Reading a minibinder's interface with UbiT, one design at a time

The surface covered by this minibinder was a largely helical, hydrophobic stretch near the N-terminus of the ubiquinone biosynthesis accessory factor UbiT, together with a small patch from near its C-terminus. Leucine, valine, proline and methionine side chains made up much of it, with a few charged residues among them. All structures and binding outcomes described here were predicted by computation, and none was measured.

The target sequence: MLLSSPRTLLPKLPLTLVKPVRHMPFGLQSLVLKRVLKAAFKSALDQGDMDFLKQRWLKIEISDADINWFFSCGPRNEILMQKDAQTDVCIRGSLRSFILLAAQKEDPDTLFFQRDLVIEGDTDLGLEIKNLMDSLDLDDLPPELLFAVRSAAEYVTVFS

The starting binder: NEEREEEEIVIRLLTDTFIKYGKNDPEFAASHAIIVAVIIRLYSPDFKERYLRVFRREYRKSLRQ

Computed backbone of the complex, before any changes:
């Protein structure tokens, strides 16, 4: 049983890793992703720093992975996710761009200035989301999640 | 308890996804395993053991069909 050489697979690994995500039922995606985001934004949720998203919907579009996620914030400061929603603001980009953003390997201002990430819709809401991402403290992540995010960022930096 | 019920749903969906897409696709199977390894760390300490028990049972069953 022959597999592709590791060298031919290395540039494609980030998109290959999302292959199972695209096939997972929305319920699975929602349960897991809300738990990840609750951990990542625990301080922000506790301090009311995500109140601007209440009753508003953010679309995250990862164009090369064909992933569209819709997020909001609920009245008990919980992350809400739906399969589809009326969108108040959309942030669009490649998987690479979102990995660099999440790992803080690139300044959000740089990613948006270079059009690696694009904001569409309510510009004031887009600015609030950018400022939230600027304030993210990676030390709040569970160690295993932090390792995964850093490893992905190192990988996409090497093979860009 | 709600967290325990969530864990059972996640275990079943992870297992079913592998059986549907991963049995004959080694790249998918490898990627799925890496994703499971991350997910295991998000849930209770016994999640891994419970997942592996369900996964082994369902995978074996799927080979007989």
């Amino acid at each position: 049983m022959l597999l592709s050489s590791p060298r031919t697979l290395l540039p494609k690994l980030p998109l290959t890793l999302v292959k199972p995500v695209r096939h997972m039922p929305f319920g699975l995606q929602s349960l897991v992703l809300k738990r990840v985001l609750k951990a990542a934004f625990k301080s922000a949720l506790d301090q009311g720093d995500m109140d601007f998203l209440k009753q508003r919907w953010l679309k995250i579009e990862i164009s090369d992975a064909d992933i569209n996620w819709f997020f909001s914030c609920g009245p008990r400061n919980e992350i809400l996710m739906q399969k589809d929603a009326q969108t108040d603001v959309c942030i669009r980009g490649s998987l690479r761009s979102f990995i660099l953003l999440a790992a803080q390997k690139e300044d959000p201002d740089t990613l948006f200035f270079q059009r690696d990430l694009v904001i569409e819709g309510d510009t004031d809401l887009g600015l609030e989301i950018k400022n939230l991402m600027d304030s993210l403290d990676l030390d709040d992540l569970p160690p295993e999640l932090l390792f995964a995010v850093r490893s992905a960022a190192e990988y996409v930096t090497v093979f860009s | 308890n709600e967290e325990r019920e969530e864990e059972e749903i996640v275990i079943r969906l992870l297992t079913d996804t592998f059986i549907k897409y991963g049995k004959n696709d080694p790249e998918f199977a490898a990627s799925h395993a890496i994703i499971v390894a991350v997910i295991i760390r998000l849930y209770s300490p016994d999640f891994k053991e419970r997942y592996l028990r369900v996964f082994r049972r369902e995978y074996r069953k799927s080979l007989r069909q």

The 65-residue binder began with its first helix lying against the target's H23, M24, L28, L31 and R35. Its second helix ran from the target's T16, L17 and P20 to V32, V36 and E144. Each design was compared with the parent sequence, meaning the best one found up to that point. Changes, written as in F28->D, always refer to binder residues.

The first design combined F28->D and I39->L, and the predicted effect was negative. In the second helix, F28 had rested against the target's P20 and H23, whereas aspartate reached only P20. Leucine at 39 kept the contact with the target's V32. Losing the aromatic ring was a plausible cost, but two residues changed and the binder shifted on the target, so the cause stayed uncertain.

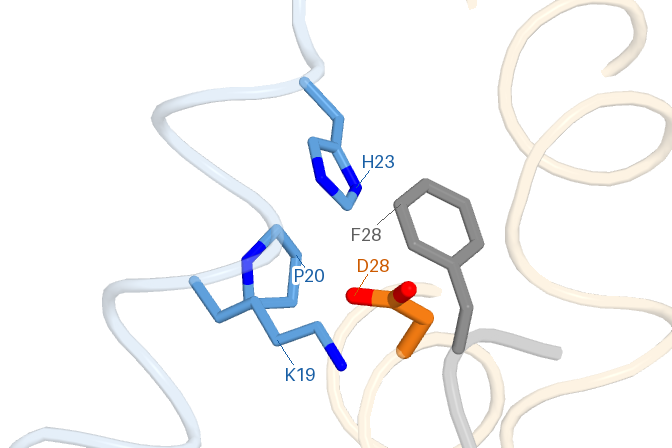
F28->D beside the target's K19, P20 and H23, with the old side chain gray, the new one orange and target residues blue. Only one of the repeated predictions is pictured each time, with dashes for its possible hydrogen bonds; the discussion ignores those that don't recur across predictions.

Pairing L13->M with S31->M was computed to be unfavorable. Methionine at 13, in the first helix, met the target's L28 as leucine had. In the second helix, the small S31 had fitted against the target's L17 and P20 and hydrogen-bonded to the backbone of T16; methionine retained only L17. That suggested a spot poorly suited to a long side chain, although the change was not tested alone.

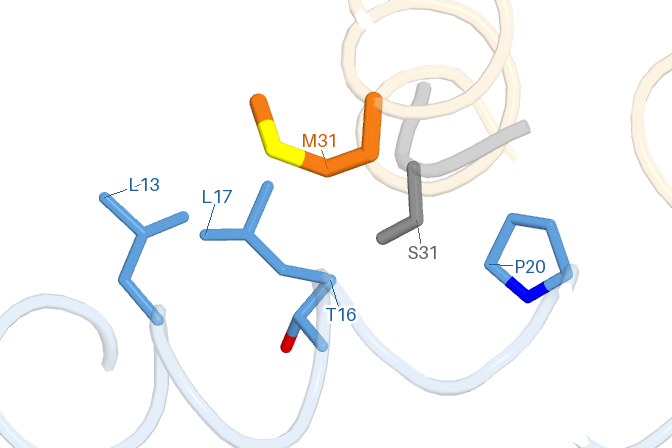
S31->M near the target's L13, T16, L17 and P20.

N1->S with D16->E gave a predicted gain, and this design became the parent sequence. Neither position made steady contact with the target before or after, so the contacts did not explain the result. Glutamate generally suits a helix better than aspartate does, which may have mattered at position 16 in the first helix.

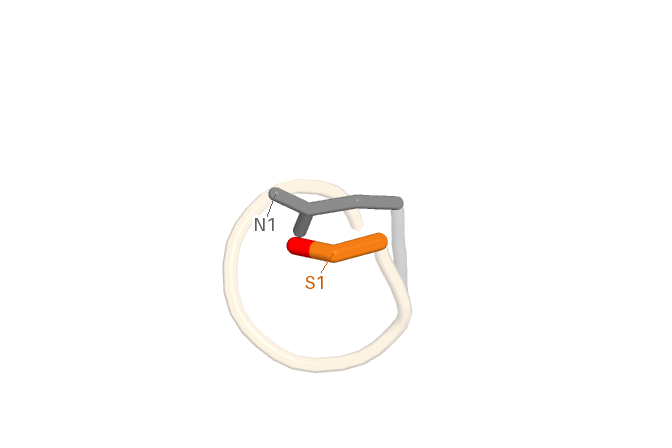
N1->S, with no target residue close enough to be drawn.

E6->S together with F28->D was expected to hurt badly. The binder's E6 had lain along the target's L31 and formed a salt bridge with R35, while serine only grazed L31. Aspartate at 28 left the target's P20 and H23 for a salt bridge with K19. The new charge pair evidently did not make up for what the two positions gave away.

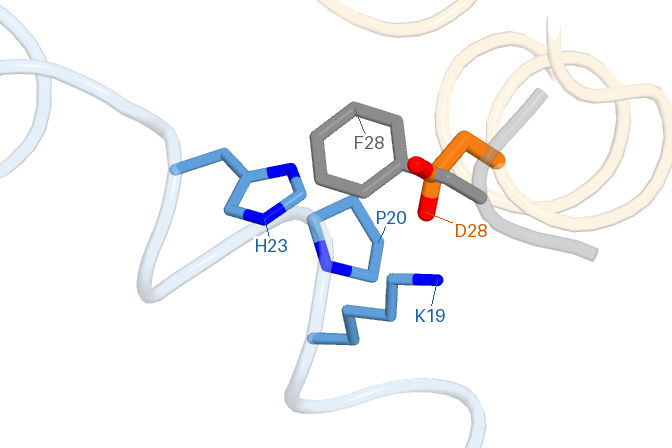
F28->D with the target's K19, P20 and H23.

For E3->R alone, the predicted effect was strongly negative. Near the start of the first helix, E3 had formed a salt bridge with the target's R35. Arginine put a positive charge beside that positive residue, probably turning attraction into repulsion. Contacts changed farther away too, with the binder's F28 losing the target's H23.

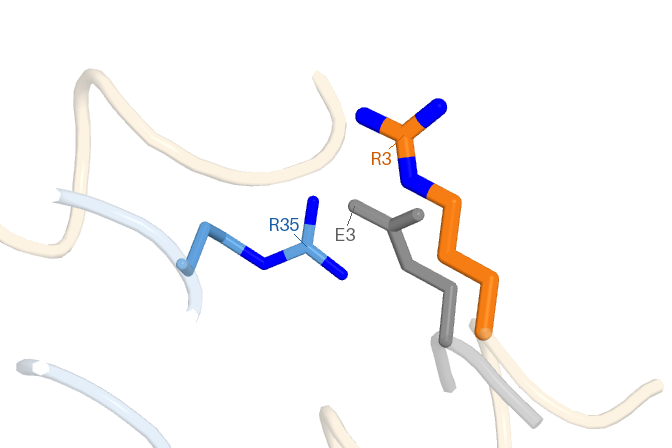
E3->R next to the target's R35.

L13->E was computed to be about neutral, and the parent sequence stayed. Leucine had touched the target's P25 and L28, and glutamate kept L28. A charge tolerated beside such nonpolar residues suggested a partly exposed position, where the side chain's carbons could make contact while its tip reached water.

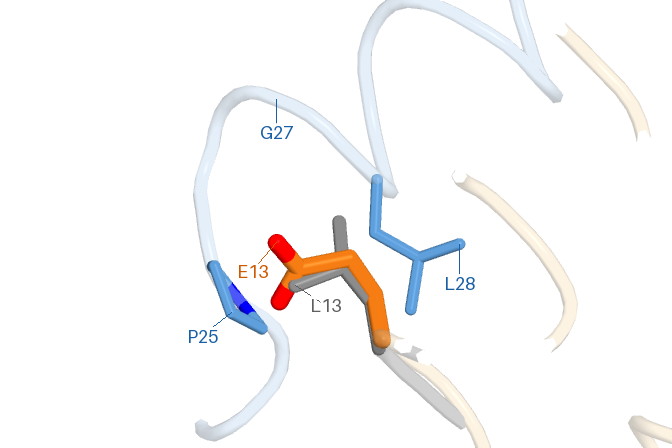
L13->E beside the target's P25, G27 and L28.

The change H32->F was computed to be favorable and was carried forward. Histidine, in the second helix, had only brushed the target's P20 and M24, but phenylalanine settled against both. A nonpolar ring is a natural partner for proline and methionine, which likely explained the gain. It came even though the binder's S31 lost its hydrogen bond to the target's T16.

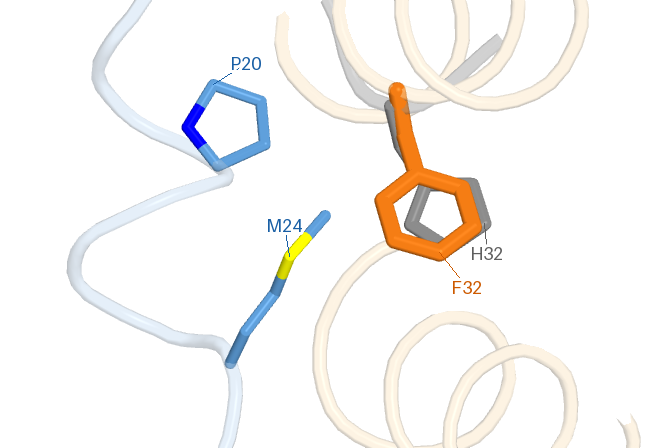
H32->F with the target's P20 and M24.

Y21->L with I34->N produced a predicted loss. Leucine still met the target's H23, as tyrosine had, and position 34 made only glancing contact with the target's L17 either way. The local contacts therefore said little. Elsewhere, the binder's V10 lost the target's L28 and its L13 lost P25, hinting that the first helix sat differently.

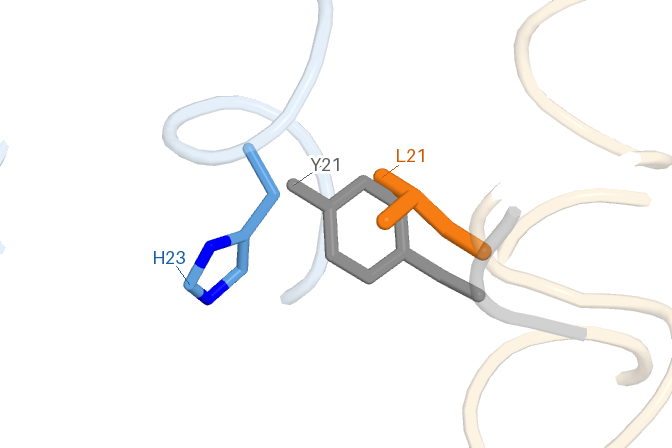
Y21->L beside the target's H23.

A large predicted loss followed from V10->W. Valine had nestled against the target's L28 and L31 from the first helix, and with tryptophan the binder could no longer be placed reliably. The likeliest reading was that a space suited to a small branched side chain had no room for a double ring.

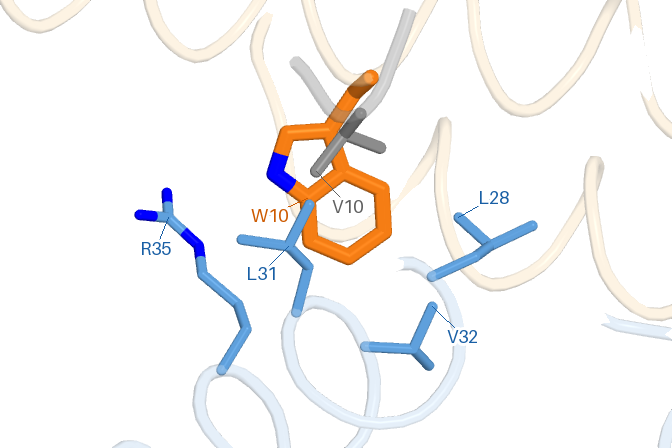
V10->W among the target's L28, L31, V32 and R35.

F32->K was computed to be highly unfavorable. Phenylalanine had covered the target's P20 and M24, while lysine scarcely reached P20 and lost M24. New contacts elsewhere, including a salt bridge from the binder's D25 to the target's K19, did not compensate. Taken with the histidine comparison, this pointed to a patch that preferred a nonpolar ring to a polar or charged side chain.

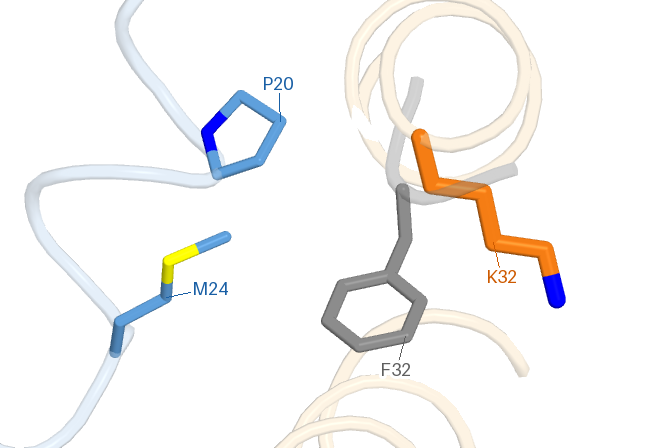
F32->K near the target's P20 and M24.

The predicted effect of Y43->D was sharply negative. Tyrosine, in the loop after the second helix, had lain against the target's R35. Aspartate kept contact and added a salt bridge, but the binder's E3 lost its own bridge to R35, while its E6 and V10 lost the target's L31 and L28, respectively. The broad ring may have helped hold R35 and the first helix in an arrangement that a short acid could not support.

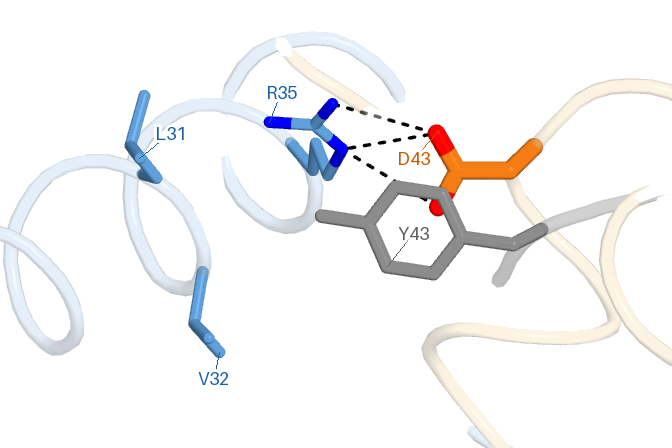
Y43->D with the target's L31, V32 and R35.

Combining S31->P and Y43->T was expected to hurt considerably. Proline still touched the target's L17 and P20, and threonine still touched R35, but the binder's V10 again came away from the target's L28. Proline lacks the backbone NH that a helix uses for hydrogen bonding, and threonine lacks tyrosine's ring. Either could have been responsible.

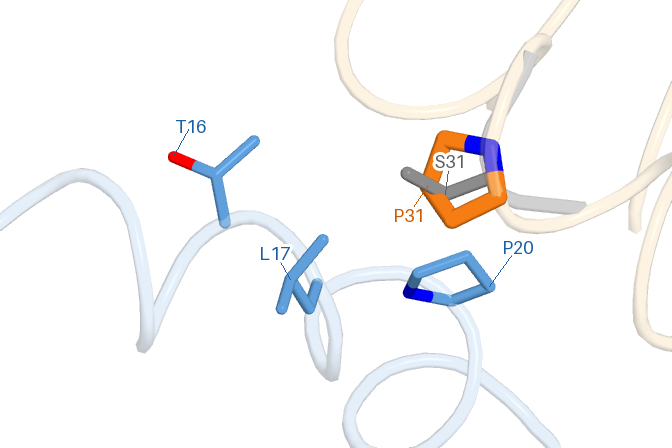
S31->P near the target's T16, L17 and P20, with the old binder laid onto the new pose.

V38->L and R41->A, made together in the second helix, were expected to help, and both entered the parent sequence. Valine had hardly reached the target's L145 and A148, whereas the longer leucine sat against both. Alanine stayed in contact with the target's E144 but gave up arginine's salt bridge, and the binder's S31 regained its hydrogen bond to the target's T16. Better hydrophobic filling was a reasonable explanation, though neither change was isolated.

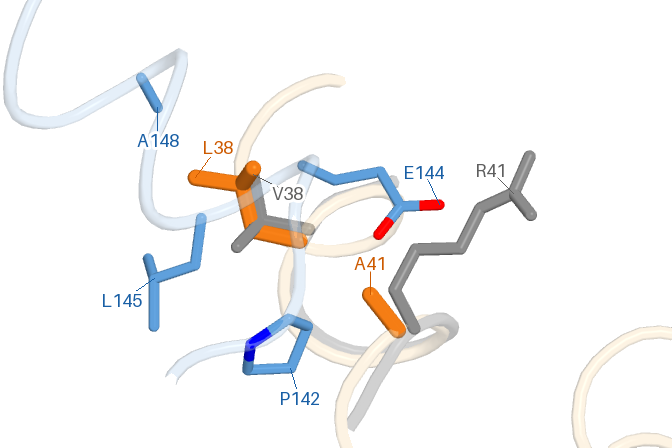
V38->L and R41->A by the target's P142, E144, L145 and A148.

I9->Y with L13->M made little predicted difference and was not kept. Tyrosine added the target's G27 to the L31 contact that isoleucine had made, and methionine matched leucine against P25 and L28. Position 13 again looked permissive, and the wider reach at position 9 brought no evident benefit.

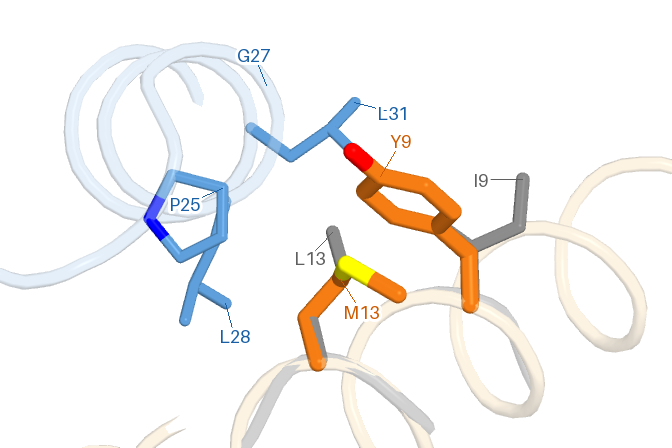
I9->Y and L13->M beside the target's P25, G27, L28 and L31.

The design carrying Y21->H and L42->E showed a heavy predicted loss. Histidine preserved the contact with the target's H23. Glutamate at 42, late in the second helix, kept the backbone hydrogen bond to the target's R35 and the contact with V36, but lost P142; the binder's L38 also lost the target's L145. A charge probably fitted poorly in this hydrophobic corner, although the change at 21 may have contributed.

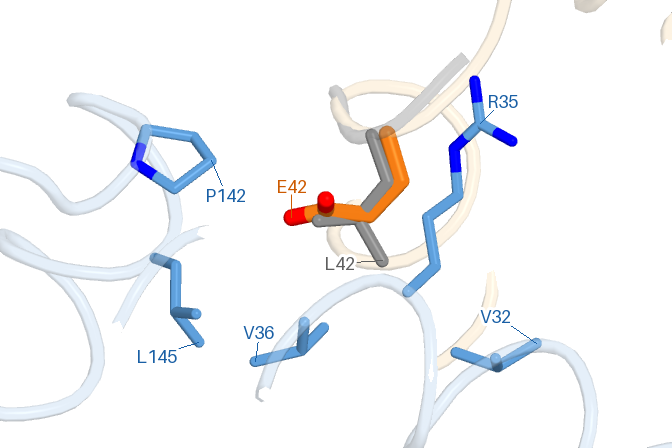
L42->E among the target's V32, R35, V36, P142 and L145.

L14->R was computed to be very unfavorable. From the first helix, leucine had pressed against the target's L28, and with arginine no dependable binding arrangement emerged. Forcing a long, charged side chain into a hydrophobic contact was the probable cause. Position 14 thus seemed much more demanding than its neighbor at 13.

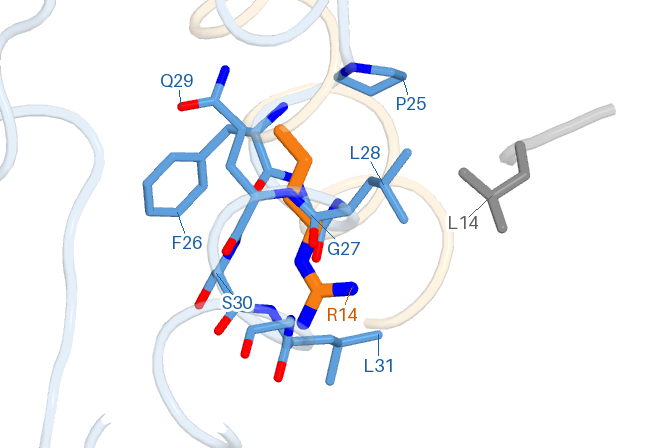
L14->R near the target's P25, L28, L31 and V32, with the variant laid onto the earlier design's pose.

For V10->G plus Y21->R, the predicted effect was severely negative. Valine had contacted the target's L28 and L31 and tyrosine its H23, but the new binder's position was too uncertain to read contacts from. Glycine removes the side chain and tends to loosen a helix, so position 10 may have been underfilled where tryptophan had overfilled it. The arginine's share could not be separated.

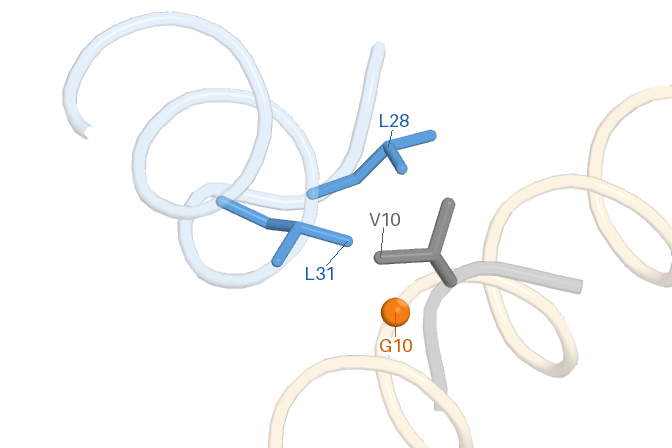
V10->G beside the target's L28 and L31.

With I34->F, the predicted effect was essentially neutral, leaving the parent sequence in place. Phenylalanine made fuller contact with the target's L17, which isoleucine had only skimmed from the second helix. The contacts did not reveal why that brought no gain.

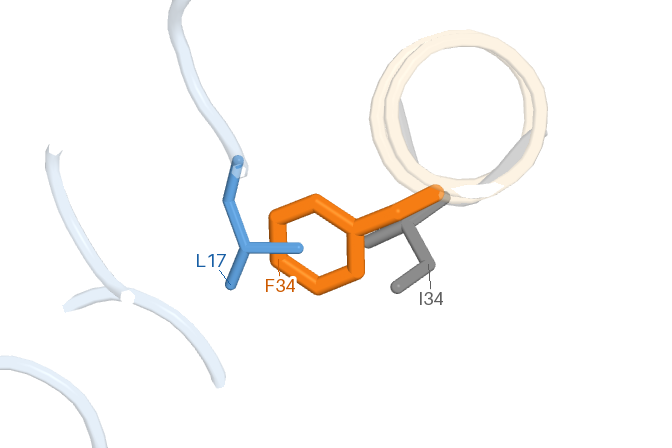
I34->F next to the target's L17.

E3->D with Y43->S gave a large predicted loss. Both shorter side chains fell almost out of reach of the target's R35, ending the salt bridge from position 3 and the ring contact from 43. The binder's E7 picked up a bridge to R35, but its E6 lost one, and its V10 again lost the target's L28. Reach seemed to matter as well as charge, though the two changes could not be disentangled.

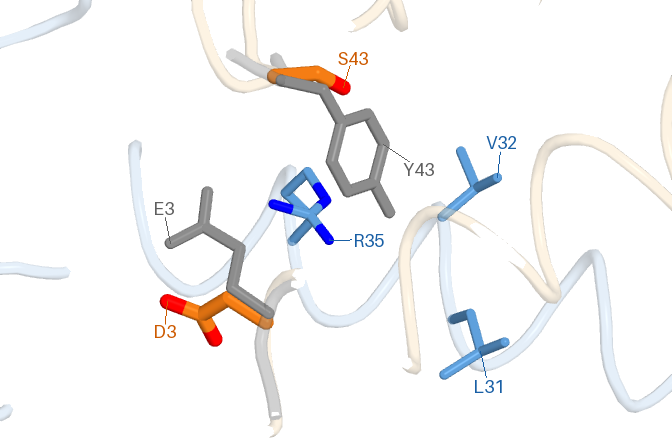
E3->D and Y43->S with the target's L31, V32 and R35.

The best design overall carried N1->S, D16->E, H32->F, V38->L and R41->A. It was computed to be far more favorable than the starting binder, and its interface was predicted with confidence.

Its sequence: SEEREEEEIVIRLLTETFIKYGKNDPEFAASFAIIVALIIALYSPDFKERYLRVFRREYRKSLRQ

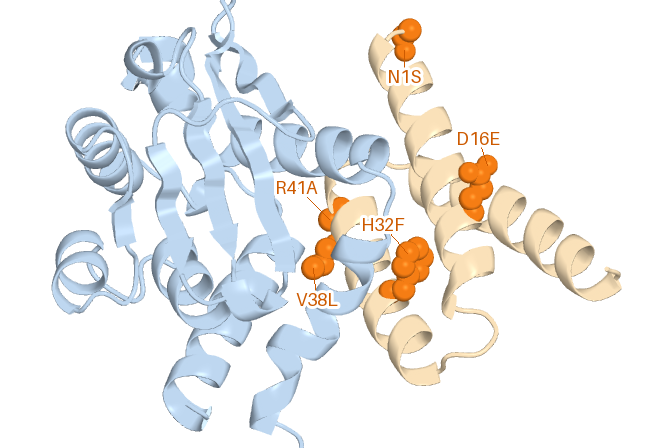
The final complex, with the target pale blue, the binder pale orange and side chains that differ from the start shown as orange spheres.

The predictions favored a binder that covered this target's hydrophobic surface with closely fitted side chains. The clearest preferences were a compact V10 against the target's L28 and L31, a nonpolar L14 against L28, and an aromatic F32 over P20 and M24. Around the target's R35, they favored glutamate at binder position 3 and tyrosine at 43. Evidence from paired changes also supported E6 beside that arginine, F28 over the target's P20 and H23, a small S31 by L17 and P20, and leucines at 38 and 42 facing the patch formed by V36, P142, L145 and A148. Binder position 13 was forgiving, and 9 and 34 accepted aromatic rings without predicted gain.

The predictions disfavored great bulk at binder position 10, positive charge at 3, 14 or 32, and small polar replacements for Y43. Designs that traded a ring for a new salt bridge, at 28 or 43, fared much worse, while one that gave up the bridge at 41 and filled more space at 38 came out ahead.